# Mutating a minibinder against a MaoC family dehydratase

The target is a MaoC family dehydratase from Pseudomonas poae: MSKVRQGNFFEDFSVGMHIQHPTPRTLTEGDRSLYIGLTGSRDAIGSAETVSAALGFEKRPMEDFLVFNIAFGKTVPDISLNAIANLGYADVRFVRPVYAQDTLRVSSDVIGLRETSNGKAGIVYTRSVATNQRNEEVLTWVRWVMIHKRNKDGVSGINVIPSLPQEVAVQHFQALQVNAAAEVMFEATRSHFFGKTTARVSVSII

The starting binder is a 71-residue miniprotein: GIRKVFLDIEAEVVKDENGDDFLVVKATATDEDDDDDDDDKKKSAQFVKPVPGGYFDFDDLVLFLIRLLVF

The binder's first strand pairs with target residues 197 to 205, and its third strand with residues 87 to 92. Its helix lies against a surface that includes the target's Phe65, Phe68 and Tyr89.

All structures and binding changes here are computed from predicted interfaces, not measured. Each design is made from the template, the best design so far, and compared with it.

## Phenylalanine 71 to histidine

The binder's last residue, Phe71, only grazes target Ile205. What happens with a more polar ring here?

The predicted effect is neutral, and the template stays. His71 makes no lasting target contact, and the phenylalanine probably had little to lose.

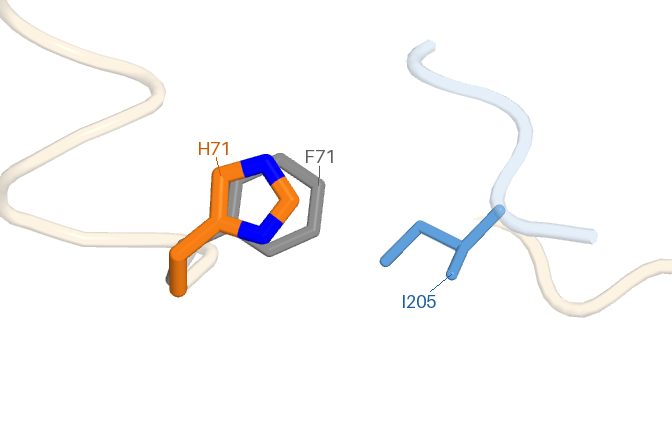
Phenylalanine 71 to histidine near target Ile205, with the old side chain gray, the new one orange and target residues blue. In every panel, a dashed line is a polar contact in that particular model; a bond that most other predictions lack is treated as absent in the text.

## Alanine 11 to leucine, alanine 45 to glutamine, leucine 61 to isoleucine

Binder Ala11 pairs its backbone with target Thr197, Ala45 rests against target Tyr89, and Leu61 brushes target Phe65. How does the design fare with both alanines enlarged and the leucine reshaped?

It ranks far worse and is dropped. No reliable bound arrangement emerges. Larger side chains may crowd the paired strands, but no single mutation can be blamed.

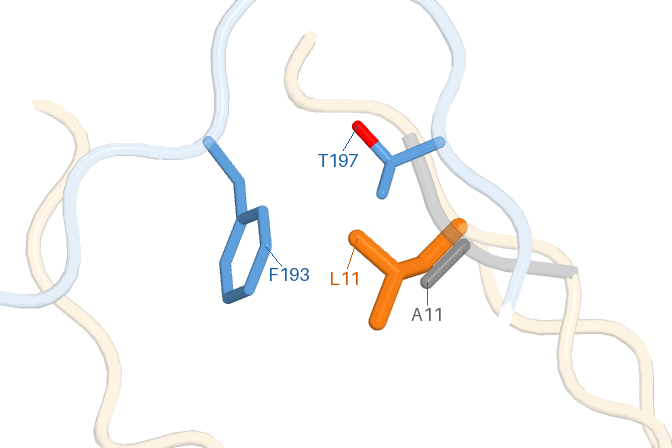
Alanine 11 to leucine, with target Phe193 and Thr197.

## Isoleucine 2 to leucine, lysine 4 to asparagine, phenylalanine 47 to tryptophan

Binder Ile2 and Lys4 lightly touch the target's final residues, while Phe47, on the third strand, lies against target Phe65 and Val92. What do two peripheral mutations and a larger ring do?

They bring a large predicted loss, so the template stands. The model cannot place this binder with confidence. Tryptophan may be too bulky, though its effect is not separated from the others.

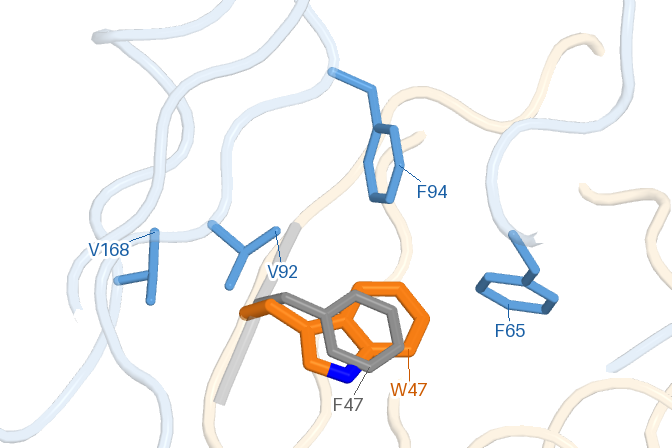
Phenylalanine 47 to tryptophan, with target Phe65, Val92, Phe94 and Val168.

## Aspartate 8 to glutamine, phenylalanine 47 to serine, leucine 68 to arginine

Binder Asp8 forms a salt bridge with target Arg200. Phe47 meets target Phe65 and Val92, and the helix's Leu68 meets target Phe68 and Tyr89. How does this polar trio compare?

It is predicted to be very damaging and is discarded. With no trustworthy pose, we can only infer that losing a charge pair, losing a ring or putting a charge among aromatics could each contribute.

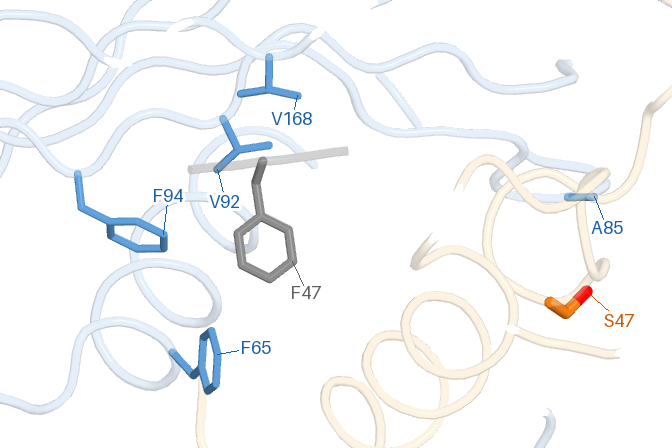
Phenylalanine 47 to serine, laid onto the template's pose, with target Phe65, Val92 and Phe94.

## Valine 48 to asparagine

On the third strand, binder Val48 hydrogen-bonds backbone to backbone with target Val92, and its side chain contacts target Val168. What follows from a polar residue of similar size?

The predicted effect is strongly negative, and valine stays. The binder's placement becomes uncertain. Asparagine favors strands less than valine does and makes a poor partner for a nonpolar neighbor, so both pairing and packing may suffer.

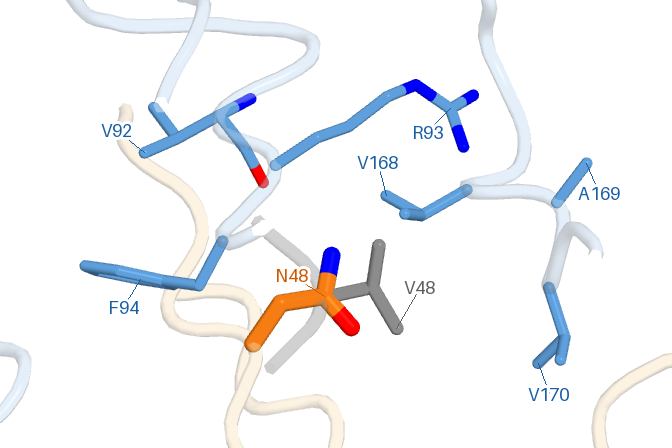
Valine 48 to asparagine, laid onto the template's pose, with target Val92, Val168 and Val170.

## Phenylalanine 47 to leucine

Here binder Phe47, the neighbor of target Phe65 and Val92, changes alone. How does a hydrophobic side chain without a ring perform?

This design ranks far worse and is set aside. Again no dependable pose appears. Hydrophobicity alone seems insufficient, and the site probably suits phenylalanine's size and flat shape, which is consistent with the tryptophan and serine designs.

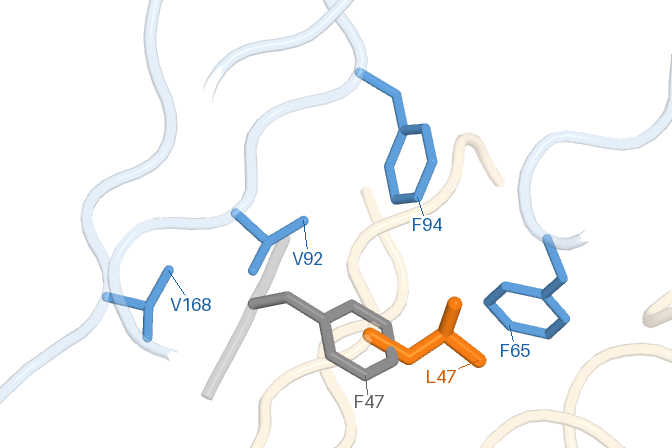
Phenylalanine 47 to leucine, laid onto the template's pose, with target Phe65, Val92 and Phe94.

## Valine 5 to isoleucine

In the first strand, binder Val5 pairs with the backbone of target Val203. What does one more carbon do?

It gives a predicted gain, and this design becomes the template. Ile5 keeps the same backbone bond, while the binder's distant Gly54 and Tyr55 pick up target His192. Isoleucine suits strands and may fill space better, but the local contacts do not explain the gain.

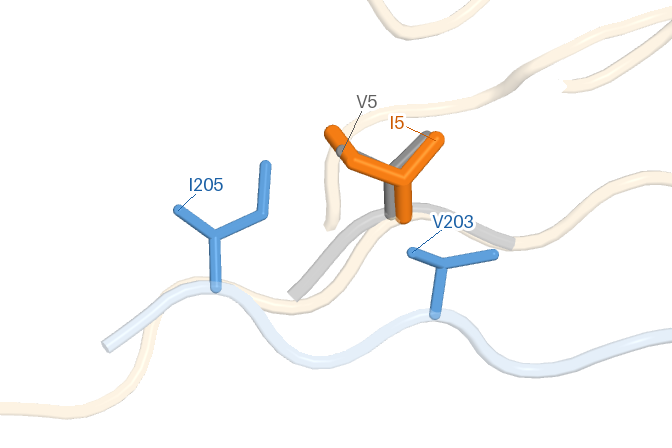
Valine 5 to isoleucine, with target Val203 and Ile205.

## Aspartate 16 to asparagine

Binder Asp16, at the end of the first strand, has no stable target contact. What comes of removing its charge while keeping its shape?

The predicted effect is positive, and Asn16 joins the template. It settles against target Val170 and Gln171, and binder Asp20 reaches target Ala175, although the His192 contacts disappear. A neutral amide is probably easier than a carboxylate to tuck against this uncharged stretch.

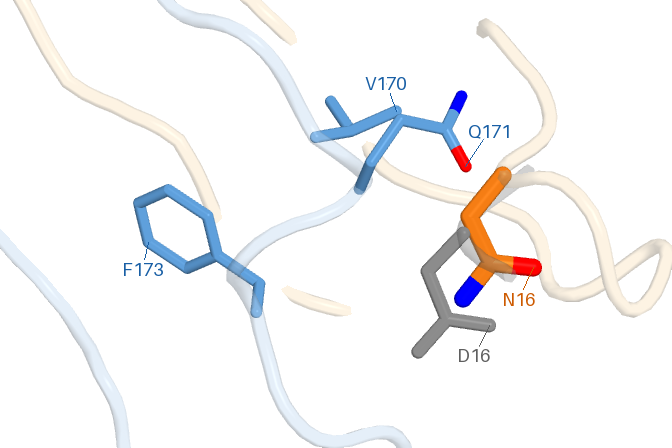
Aspartate 16 to asparagine, with target Val170, Gln171 and Phe173.

## Aspartate 20 to glutamine, lysine 41 to phenylalanine, glutamine 46 to serine

Binder Asp20 touches target Ala175, and Lys41, in a loop, has no consistent partner. Gln46 pairs with target Tyr89 and Asp91, bonds to the backbone of Pro165 and contacts Val168. How do these three mutations add up?

Together they are predicted to be advantageous, and all enter the template. Gln20 hydrogen-bonds to target Asn179 and the Ala175 backbone, and Phe41 lies against target Ala85 and Met146. Ser46 keeps only the Tyr89 pairing. The longer amide and new hydrophobic contact may outweigh those losses, but individual credit cannot be assigned.

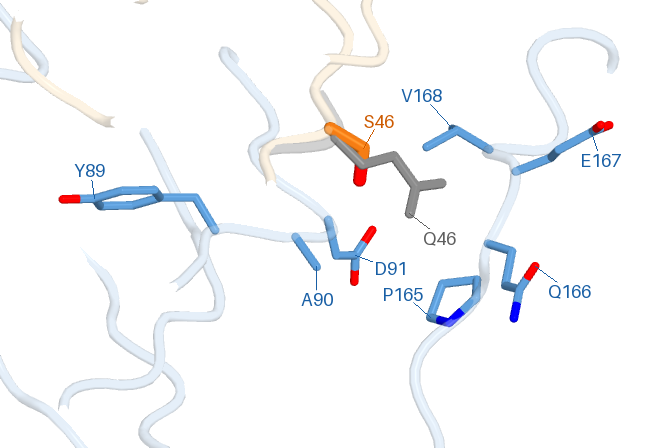
Glutamine 46 to serine, with target Tyr89, Asp91, Pro165 and Val168.

## Glutamine 20 to serine, phenylalanine 58 to tryptophan, leucine 69 to valine

Binder Gln20 bonds to target Ala175 and Asn179. In the helix, Phe58 covers target Thr197 and Ala199, and Leu69 meets target Tyr89. What happens when two side chains shrink and one grows?

The design ranks worse, leaving the template in place. Ser20 loses its hydrogen bonds and Val69 loses Tyr89. Trp58 retains Ala199 and gains a backbone bond to target Ser191, but backbone bonds from binder residues 13, 16 and 17 vanish. Shorter reach may contribute, though the causes are entangled.

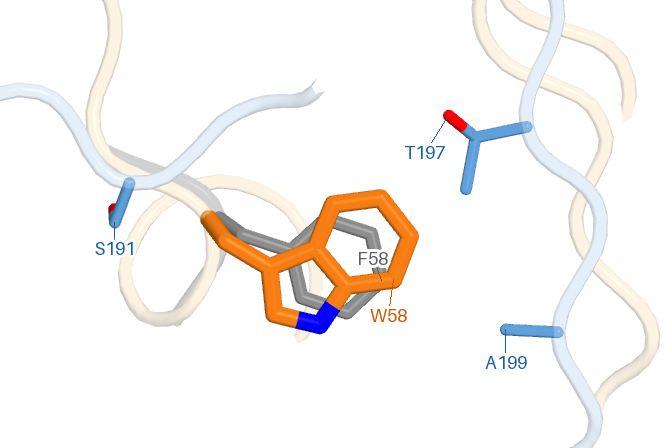
Phenylalanine 58 to tryptophan, with target Ser191, Thr197 and Ala199.

## Serine 46 to methionine, aspartate 59 to arginine, phenylalanine 64 to valine

Binder Ser46 pairs with target Tyr89, Asp59 forms a salt bridge with target Arg42, and Phe64 sits against target Phe65 and Phe68. What is the net effect of a longer side chain, a reversed charge and a removed ring?

The set is predicted to be tolerated, with no advantage, so the template stays. Met46 adds backbone bonds to target Asp91 and Val92 and reaches Pro165 and Val168. Arg59 bonds to the target's Gly40 backbone but sits near the like-charged Arg42, and Val64 loses Phe68. Gains and losses may cancel.

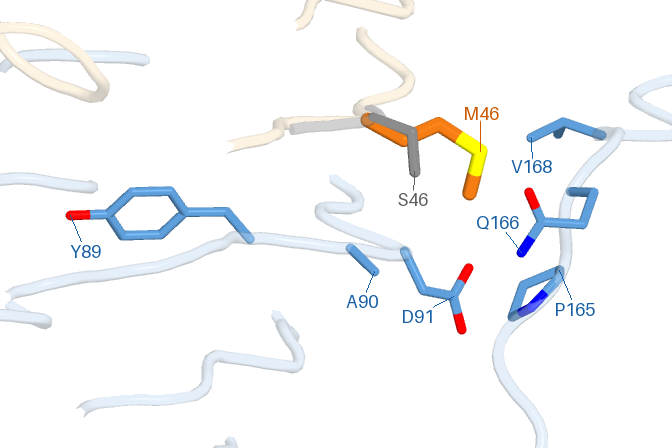
Serine 46 to methionine, with target Tyr89, Asp91, Pro165 and Val168.

## Phenylalanine 71 to methionine

In the current template, binder Phe71 rests against target Ile205. How does a flexible hydrophobic side chain compare?

It ranks about the same and is not kept. Met71 finds no steady partner, while binder Ile5 now contacts Ile205. As with histidine, the chain's end appears to matter little.

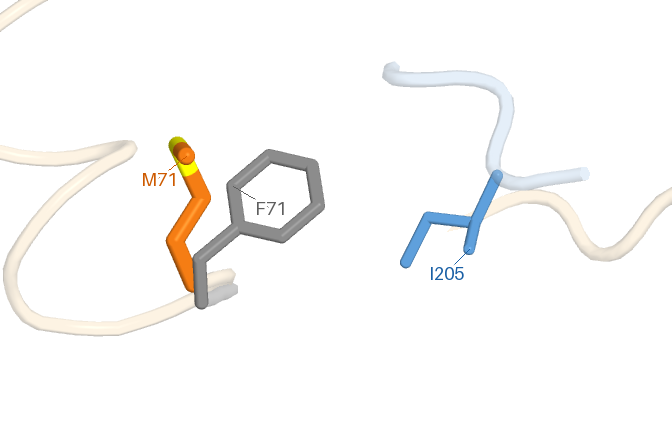
Phenylalanine 71 to methionine, with target Ile205.

## Glutamate 10 to proline, leucine 61 to arginine, leucine 68 to lysine

Binder Glu10, in the first strand, contacts target Thr198. Leu61 skims target Phe65, and Leu68 lies against target Phe68 and Tyr89. What do a proline and two positive charges bring?

The predicted loss is large, and none is carried forward. Pro10 hardly reaches the target, although Arg61 contacts Phe65, and Lys68 keeps both aromatic neighbors and bonds to target Asn69. Proline may distort the strand, and partly burying charges may cost more than these contacts return. Neither explanation is tested alone.

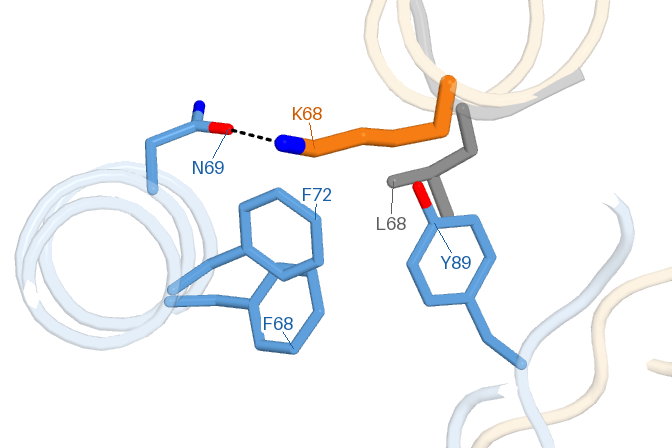
Leucine 68 to lysine, with target Phe68, Asn69 and Tyr89.

## Leucine 61 to tyrosine

Binder Leu61 sits in the helix, just within reach of target Phe65. What does an aromatic ring do here?

The predicted effect is negative, so leucine remains. Tyr61 does contact Phe65, and binder Ser46 gains backbone bonds, while binder Gln20, Phe22 and Pro50 lose contacts along target residues 174 to 179. The ring may shift the binder, but some of these losses also occur in neutral designs, so the cause is unclear.

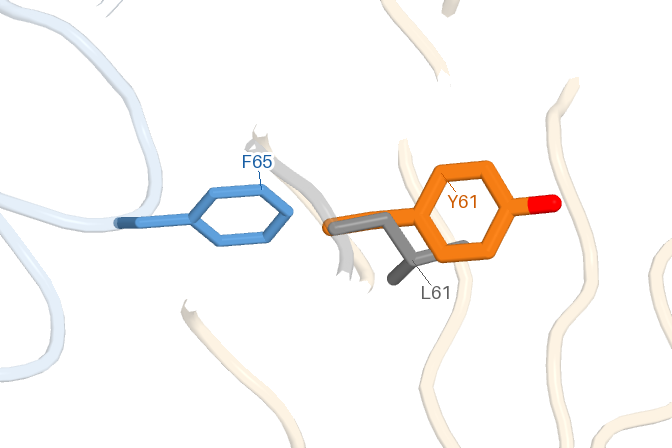
Leucine 61 to tyrosine, with target Phe65.

## Isoleucine 66 to tyrosine

Farther along the helix, binder Ile66 leans on target Val203. How does tyrosine fare in this position?

It is predicted to be tolerated, without displacing the template. Tyr66 keeps the Val203 contact, suggesting that there is room for a ring but little reward for it.

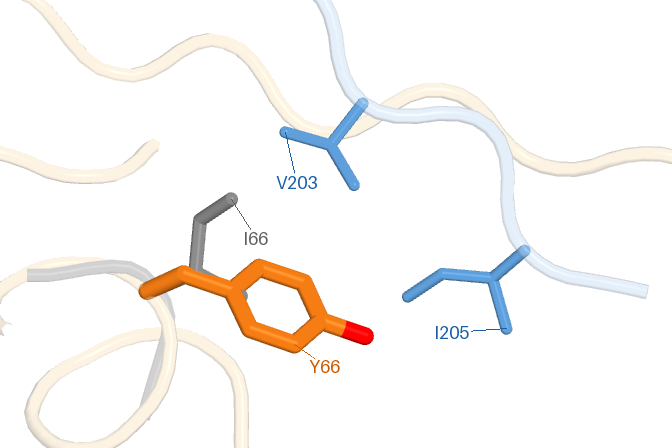
Isoleucine 66 to tyrosine, with target Val203 and Ile205.

## Lysine 4 to histidine

Binder Lys4, early in the first strand, makes only glancing contact with target Ser202, Val203 and Ser204. What changes with histidine?

The ranking is essentially unchanged, and lysine stays. His4 hydrogen-bonds to Ser204, but a bond at the interface's edge probably gains little over bonding to water.

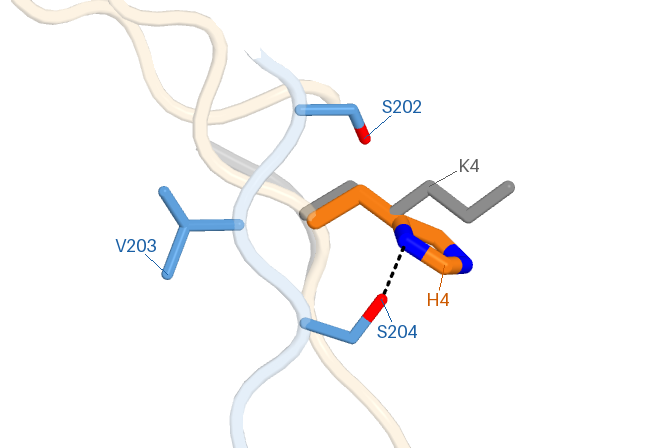
Lysine 4 to histidine, with target Ser202, Val203 and Ser204.

## What this target wants from a binder

The best design carries Ile5, Asn16, Gln20, Phe41 and Ser46, and ranks far better than the start, with a confidently predicted interface: GIRKIFLDIEAEVVKNENGQDFLVVKATATDEDDDDDDDDFKKSASFVKPVPGGYFDFDDLVLFLIRLLVF

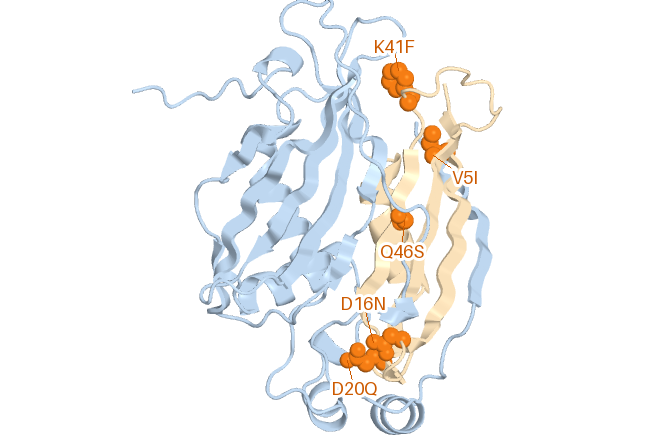
The final complex, with the target pale blue, the binder pale orange and side chains that differ from the start as orange spheres.

The predictions favor a binder that pairs strands with the target in two places: binder residues 3 to 13 along target residues 195 to 205, and 44 to 48 along 87 to 92. The clearest side-chain preferences are phenylalanine at binder position 47, against target Phe65 and Val92, and a strand-forming hydrophobic residue such as valine at 48, beside target Val168.

They also favor isoleucine at binder position 5 and a neutral amide at 16. Glutamine at 20, phenylalanine at 41 and serine at 46 are supported only as a set. The binder's Phe64, Leu68 and Leu69 cover the target's aromatic surface, and its Asp8, Asp40, Asp57 and Asp59 meet target arginines, though none of these is tested alone. Binder positions 4, 66 and 71 look permissive.

The predictions argue against leucine at 47, asparagine at 48 and tyrosine at 61. Evidence from combined mutations also suggests avoiding proline in the first strand, bulk at alanines 11 and 45, and positive charges against the target's aromatic rings. A new contact alone does not ensure better predicted binding.